Designing a minibinder for a DUF2513 domain-containing protein

The target is a DUF2513 domain-containing protein from Gammaproteobacteria.

Target sequence: MKIDHDYLKGLLEAFEDSGEPQTNIKLLLAQGYDYRTPEFLFHMRLLADRYLISRTNGGMGFGFSEASDSGGSWAVMPLRLTADGHDFLETMRNKEVWNTVKTGFKDASIGTLVDVSKRLFDGYVQKKIDGLLEQ

Starting binder sequence: KFQIFSIKDDDGNEEIYLSKKGISEKAKEEFKKEAKKILSKDGAKSVEIEDEDDDDDGDSKLLVKIKGVSSKSKKEFMRYLKKFLKNN

Predicted starting complex, target first:
């Protein structure tokens, strides 16, 4: 399964859109991110592998236990964006950065997407700082 | 092929989701009847079984919502569920 860039951004936004400092998979389902789909599990695993999301208590995993056949088991537990998750989402909200990443790094790994997004965003910020200092 | 997902919260509410192509309306009605019978045997607090919409992928989808079901009744249900999915 390939990374869906719009899904990835929307999933991170769903974490941020919680009115509490945490969310869970039932709340994410209500926002259109269905825990029963392979796409949800795929993207949740990528986010967890890069420490972009975490359990609020610092524990491992995000509540999924794979079955030996088709399917699995989910425990409802508090989840949050990490600081790195918030930073990555910030880069995605820059339209120039994110459009460049989606078109130029379409097939890149999650780690490359995060790294490239950060580098492009830092360049954008530096250009803005340089402009302010020239006033 | 079929998919079975379960979810359990801290309050003891459990949902069991199943999905398979081509389950007939007759078979769904028999499932609802038999599943409710099995799950309710030992004084369950609640047992609800719902059809989900299957308009996106052609799969037949059933959602079983339970609370307070005994381990014995749940094991019997899971055996029934596996037979049901193999036969339908």
């Amino acid at each position: 399964m390939k990374i869906d860039h719009d899904y990835l951004k929307g999933l991170l936004e769903a974490f941020e859109d919680s009115g509490e400092p945490q969310t869970n998979i039932k709340l994410l389902l209500a926002q259109g991110y269905d825990y029963r789909t392979p796409e949800f599990l795929f993207h949740m695993r990528l986010l967890a592998d890069r420490y972009l999301i975490s359990r609020t208590n610092g524990g491992m995993g995000f509540g999924f236990s794979e079955a030996s056949d088709s399917g699995g088991s989910w425990a409802v537990m508090p989840l949050r964006l990490t600081a790195d998750g918030h930073d990555f989402l910030e880069t995605m909200r820059n339209k120039e950065v994110w459009n460049t990443v989606k078109t130029g790094f379409k097939d890149a790994s999650i780690g490359t997407l995060v790294d490239v997004s950060k580098r492009l965003f830092d360049g954008y910020v530096q250009k803005k700082i340089d402009g302010l200092l020239e006033q | 092929k079929f998919q079975i997902f379960s979810i359990k919260d801290d309050d003891g509410n459990e949902e069991i989701y199943l999905s398979k192509k081509g389950i007939s309306e007759k078979a769904k009605e028999e499932f609802k009847k038999e599943a409710k019978k099995i799950l309710s045997k030992d004084g369950a607090k609640s047992v609800e079984i719902e059809d989900e919409d299957d308009d996106d992928d052609g799969d037949s989808k059933l959602l079983v919502k339970i609370k307070g079901v005994s381990s014995k009744s749940k094991k019997e249900f899971m055996r029934y569920l596996k037979k049901f999915l193999k036969n339908n």

Every structure and outcome here is a computed prediction, and nothing has been measured.

1. Problem: With the starting binder as the baseline, how does a variant carrying F2L, F5Y and S6A fare? Solution: It ranks worse and is set aside. In the baseline, the binder's F2 backbone hydrogen-bonds to target S70, while on its first strand F5 rests against target R36, F64, G71 and G72, and S6 hydrogen-bonds to target S73. The variant cannot be placed reliably on the target, so its contacts are unknown. Adding a hydroxyl at position 5 or removing one at position 6 could each contribute.

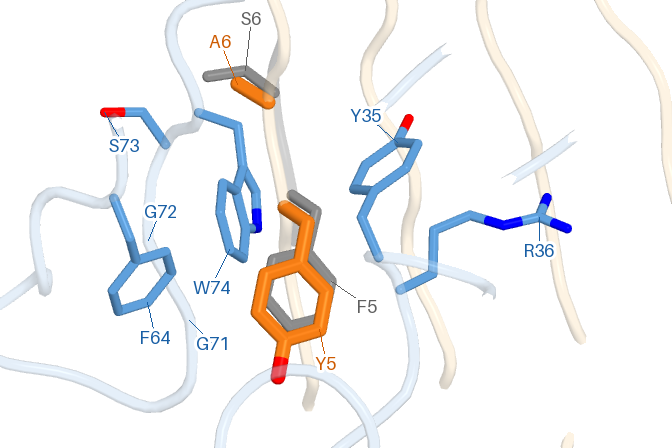
F5Y and S6A, with old side chains in gray, new ones in orange and target residues, including R36, F64 and S73, in blue. In every panel, a dashed line is a polar contact in that particular model; the text follows the consensus of the predictions, so the two can differ.

2. Problem: What do Q3R, F5I and S6T do on the binder's first strand? Solution: The variant ranks better and becomes the baseline. Where Q3 only grazes target S70, the longer R3 hydrogen-bonds to the backbone of target R36 and leans on target P38. Binder I5 lies against target Y35, R36 and G71, and T6 keeps the bonds to target G72, S73 and W74, although binder K8 loses its backbone bond to target V76. Isoleucine and threonine are beta-branched and may steady the strand, but no single mutation can take the credit.

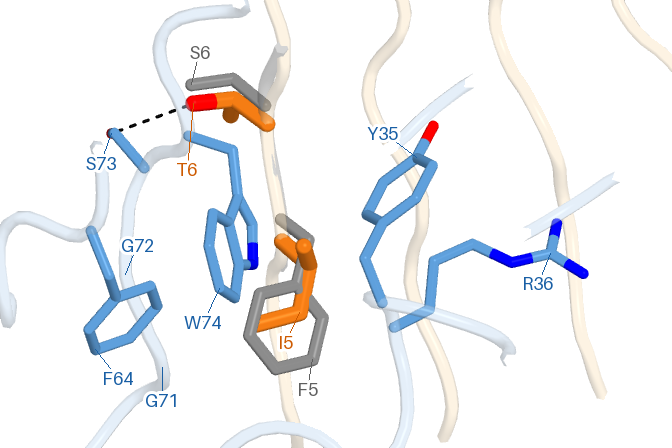
F5I and S6T beside target Y35, R36, G71 and S73.

3. Problem: Does K61R, on the binder's fourth strand, matter? Solution: It ranks about the same, and the baseline stays. Both side chains are positive, and neither makes lasting contact with the target. The backbone bond between binder K8 and target V76 returns without evident benefit.

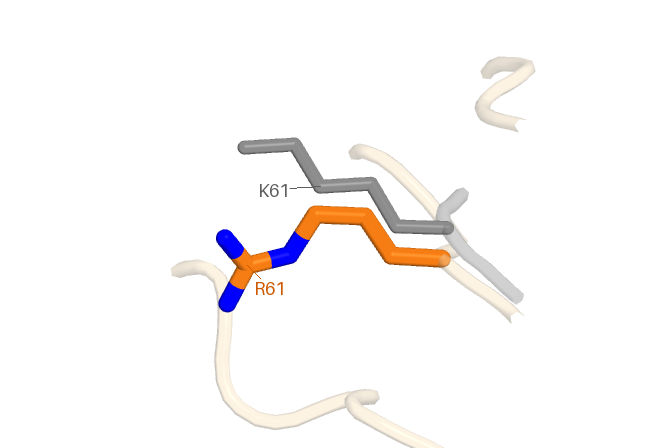
K61R, with no target residue near enough to draw.

4. Problem: What is the effect of K8H on the first strand? Solution: It is predicted to bind better and is carried forward. Binder K8 pairs only with the backbone of target W74. H8 pairs with both W74 and V76 of the target, adds a further hydrogen bond to that W74 backbone and sits against target A75. A compact polar ring seems to suit this stretch better than a long, flexible lysine.

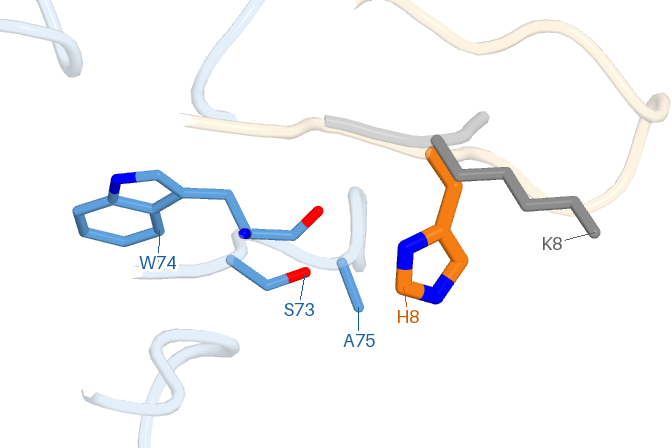
K8H beside target S73, W74 and A75.

5. Problem: How does I5K, in the middle of the first strand, compare with the baseline? Solution: It ranks far worse and is dropped. Binder I5 nestles against target Y35, R36, G71 and G72, whereas K5 only skims the surface. Binder F2 and I4 also lose contacts with target S70, and binder R3 loses its bond to target R36. The likely cause is that a snug hydrophobic group gives way to a positive charge beside the target's arginine.

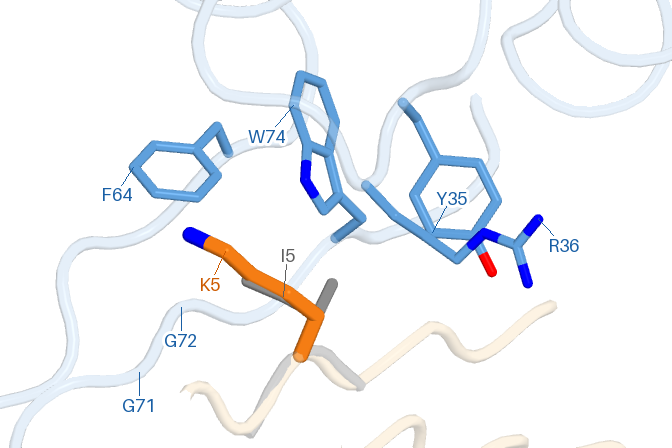
I5K with target Y35, R36, G71 and G72.

6. Problem: What happens with I4T and D9W, toward opposite ends of the first strand? Solution: The pair is expected to hurt, so the baseline stands. Binder T4 keeps the backbone bonds to target S70 and G72, and W9 reaches target K26 and Y35 as well as V76, the partner of binder D9. However, binder T6 loses its bond to target S73, L-shaped or otherwise no new bond replaces it, binder I7 leaves target K26, and binder H8 loses its extra bond to target W74. The bulky tryptophan may displace its neighbors, though I4T could also be responsible.

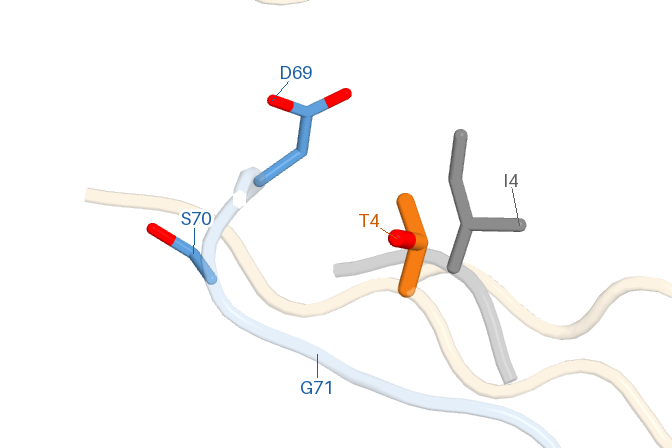
I4T near target D69, S70 and G71.

7. Problem: Where does Y17H, on the second strand, rank? Solution: It comes out about level with the baseline and is not kept. Both rings lie against target R36, and histidine adds a hydrogen bond to target Y35. An added bond need not be a net gain, perhaps because polar groups give up water to form it.

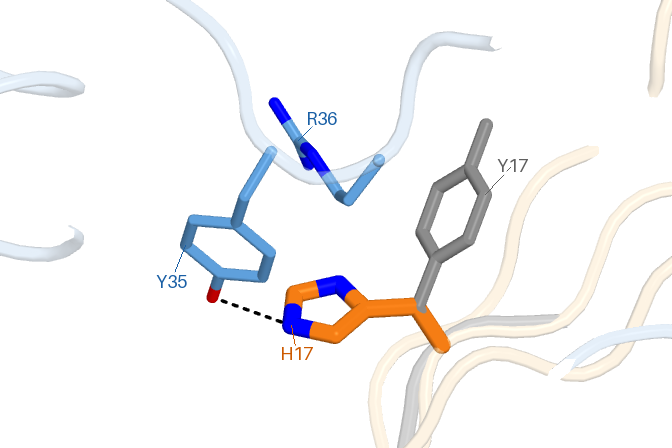
Y17H next to target Y35 and R36.

8. Problem: What follows from D9G on the first strand together with E52N in a loop? Solution: The variant is predicted to bind worse and is discarded. Glycine retains little of the contact between binder D9 and target V76, and neutral N52 cannot replace the salt bridge from binder E52 to target R36. Binder H8 gains a bond to target S73, but binder I5 slips off target Y35 and R36, and binder I7 off target I25. Lost charge pairing and a floppier strand are both plausible causes.

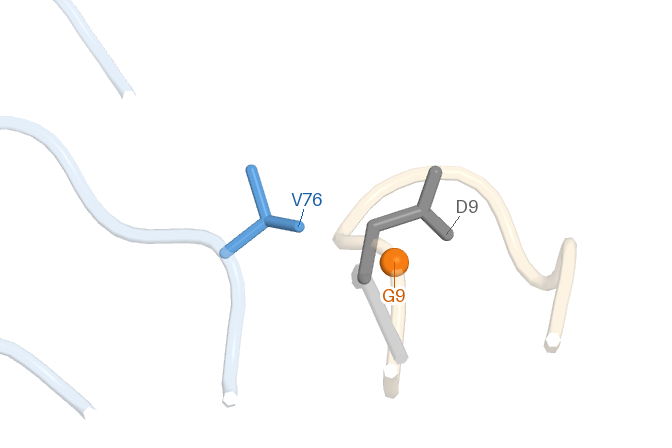
D9G beside target V76.

9. Problem: How does the first strand respond to I4V? Solution: The ranking is essentially unchanged, and I4 stays. Valine makes the same backbone bonds to target S70 and G72. It is hydrophobic and beta-branched like isoleucine, which may be why it can stand in.

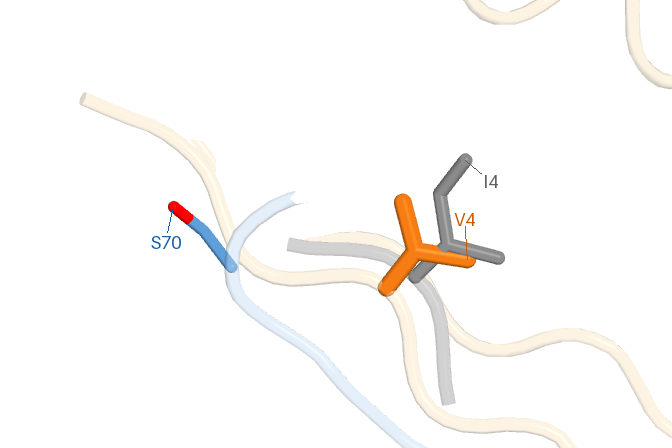
I4V beside target S70.

10. Problem: What does F31I do in the binder's first helix? Solution: It ranks better and joins the baseline. Neither residue has a stable contact with the target, so the contacts do not explain the gain. An effect on the binder's own fold is possible.

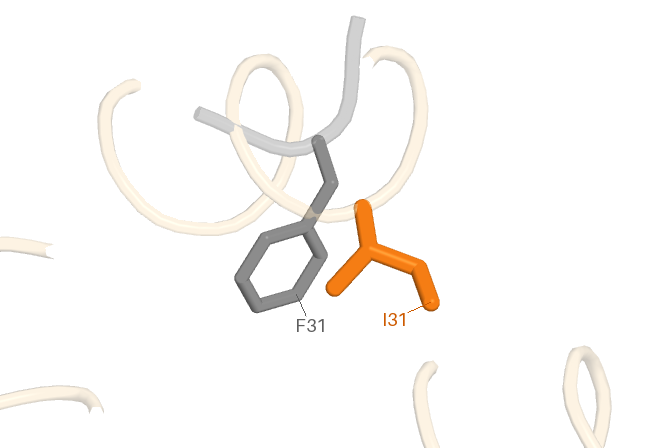
F31I, with no target residue within drawing range.

11. Problem: How do I4N and T6F on the first strand fare with Y17Q on the second? Solution: They rank far worse and are left behind. In the baseline, binder I4 and T6 pair with the backbone of target S70, G72 and W74, T6 bonds to target S73, and binder Y17 lies against target R36. The variant has no dependable placement to compare with this. Phenylalanine lacks threonine's hydroxyl and both first-strand mutations remove beta-branching, but the cause remains uncertain.

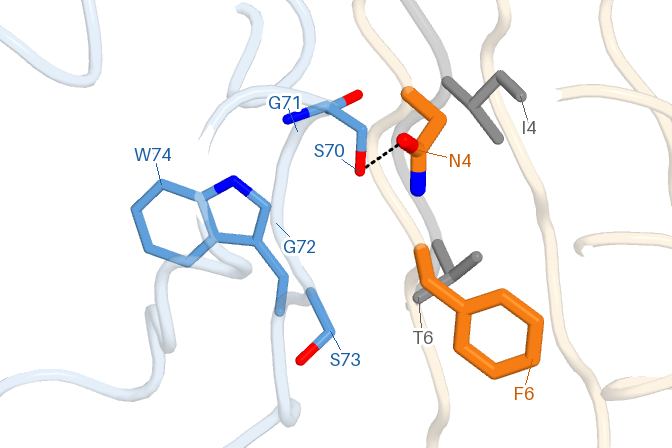
T6F and I4N with target S70, G72, S73 and W74.

12. Problem: What comes of combining I4Y and H8Q on the first strand? Solution: Predicted binding is worse, and the baseline holds. Binder Y4 keeps its backbone pairing, hydrogen-bonds to target D69 and spreads over target S70 and G71, while binder D9 gains a salt bridge to target K26. Binder Q8 also stays paired, but lacks histidine's contact with target A75 and extra bond to target W74. Binder T6 loses its bond to target S73 too. The losses along the strand appear to outweigh the gains.

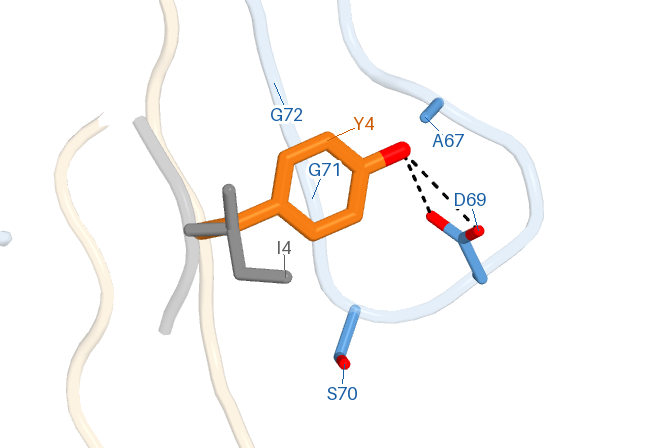
I4Y among target D69, S70, G71 and G72.

13. Problem: How do I7L and Y17F, on the first and second strands, affect the design? Solution: Together they are expected to help, and both are kept. Binder L7 touches target I25, K26, Y35 and V76 as isoleucine does, but no longer target W74. Binder F17 still rests on target R36, so that contact does not require tyrosine's hydroxyl. No new contact accounts for the gain, which may reflect a subtler change in hydrophobic fit.

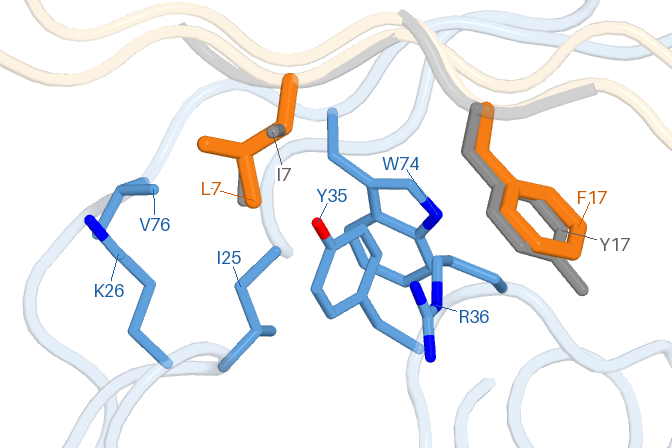
I7L and Y17F with target I25, K26, Y35, R36 and V76.

14. Problem: What about D59N and I66M on the fourth strand, with K82N in the second helix? Solution: This variant ranks better and becomes the baseline. Binder positions 59 and 66 have no persistent target contact before or after. Binder K82 forms a salt bridge with target D69, whereas N82 hydrogen-bonds to that residue's backbone, and binder M78 now settles against it too. Binder I4 shifts its backbone pairing from target S70 and G72 to G71, and leans on S70. The helix may hold this target loop more favorably, though the mutations' effects cannot be separated.

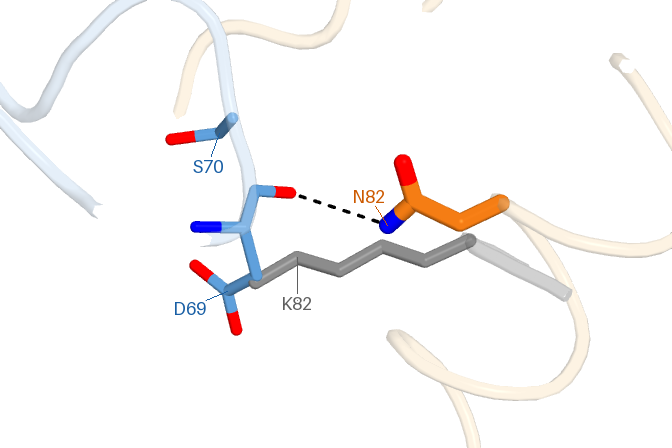
K82N near target D69 and S70.

15. Problem: What is the result of T6S and E15R on the first two strands, plus E52D in a loop? Solution: The variant is predicted to bind far worse and is not adopted. Binder S6 keeps threonine's hydrogen bonds. Binder E15 has a salt bridge to target K26 and a hydrogen bond to target Y35, and R15 loses both. The shorter D52 no longer reaches target R36, and binder L7 parts from target K26. Losing the acidic partners of the target's positive residues is a likely explanation.

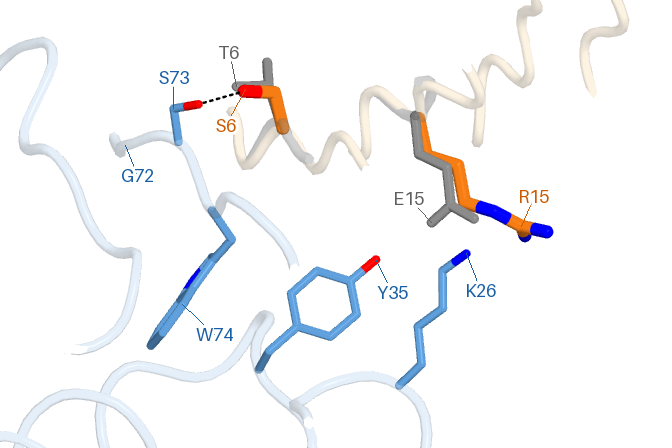
T6S and E15R with target K26, Y35 and S73.

16. Problem: How does I5F on the first strand combine with E15S and F17D on the second? Solution: The combination ranks far worse, leaving the baseline in place. Binder F5 gives up isoleucine's contact with target Y35, S15 loses the bonds to target K26 and Y35, and binder R3 lets go of the backbone of target R36. Binder D17 does bond to target Y35 and form a salt bridge with target R36, as binder D9 does with target K26, but binder K61 now brings a like charge close to that arginine. The new charge pairs apparently cannot make up the losses.

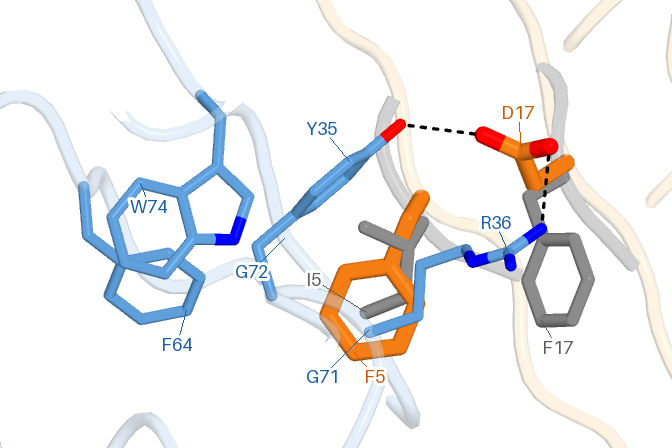
I5F and F17D with target Y35, R36, G71 and G72.

17. Problem: What does I4T do by itself? Solution: It is expected to hurt greatly, so I4 is retained. Binder T4 hydrogen-bonds to target S70, but loses isoleucine's close fit there and its backbone bond to target G71. Binder M78 and N82 both lose hold of target D69. Threonine is shaped much like valine, which is tolerated on an earlier baseline, so its polarity is the probable trouble.

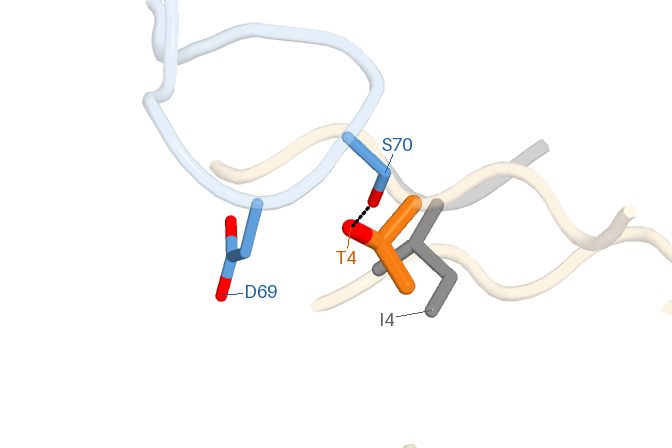
I4T beside target D69 and S70.

18. Problem: How do the adjacent first-strand mutations I4S, I5T and T6H rank? Solution: They rank far worse, and none is kept. Backbone pairing survives, and binder T5 still meets target Y35 and R36, though not G71. Binder H6 touches target S73 without threonine's hydrogen bond, and the second helix again leaves target D69. This suggests that backbone pairing is not enough without suitable side chains.

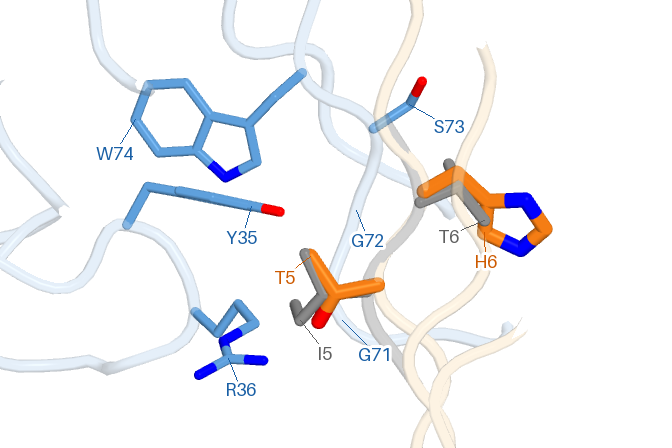
I5T and T6H with target Y35, R36, G71 and S73.

19. Problem: What do R3W and I5L on the first strand do alongside F17V on the second? Solution: Modelled binding is far worse, and the baseline is unchanged. Binder W3 only brushes the target, losing arginine's hold on target R36 and P38. Binder L5 meets target R36 and G72 but misses Y35 and G71, while binder V17 still touches target R36. Binder I4 reverts to its earlier pairing, and binder M78 leaves target D69. Hydrophobicity seems a poor substitute for the right shape and reach, though no one mutation can be blamed.

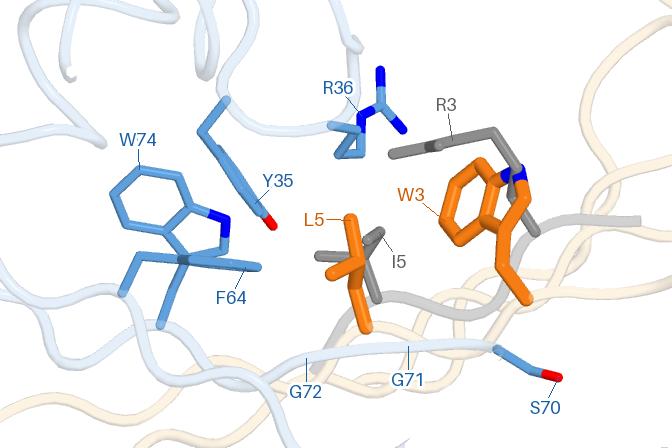
I5L and R3W with target Y35, R36, S70 and G72.

The best design overall is variant 14, which ranks far better than the start and has a confidently predicted interface. It carries Q3R, F5I, S6T, I7L, K8H, Y17F, F31I, D59N, I66M and K82N.

Final binder sequence: KFRIITLHDDDGNEEIFLSKKGISEKAKEEIKKEAKKILSKDGAKSVEIEDEDDDDDGNSKLLVKMKGVSSKSKKEFMRYLNKFLKNN

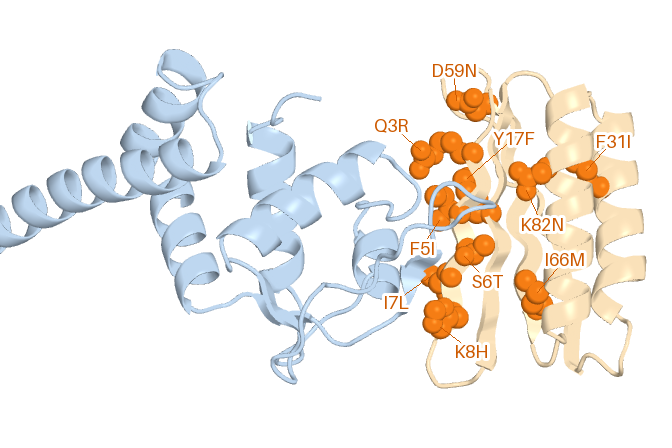
The whole final complex, with the target in pale blue, the binder in pale orange and side chains that differ from the start as orange spheres.

The predictions favor a binder whose first strand pairs with the target backbone from G71 to V76. Along that strand they favor arginine at position 3 to reach target R36 and P38, a branched hydrophobic residue at 4, and isoleucine at 5 against target Y35 and R36. They then favor a small hydroxyl-bearing residue such as threonine at 6 for target S73, an aliphatic one such as leucine at 7 for the patch around target I25 and V76, and histidine at 8 beside target A75. Single mutations support the preferences at 4, 5 and 8, while the rest are inferred from combined changes.

Around the strand, the favored binder keeps D9 against target V76, glutamates at 15 and 52 for target K26 and R36, a ring at 17 against target R36, and M78 and N82 at target D69. Isoleucine is preferred to phenylalanine at binder position 31, despite having no steady contact. The predictions argue against a polar residue at 4 or lysine at 5 and, less directly, against bulky rings at 6, glycine or tryptophan at 9, and replacing either glutamate. New contacts tend not to pay when they disturb those along the paired strand.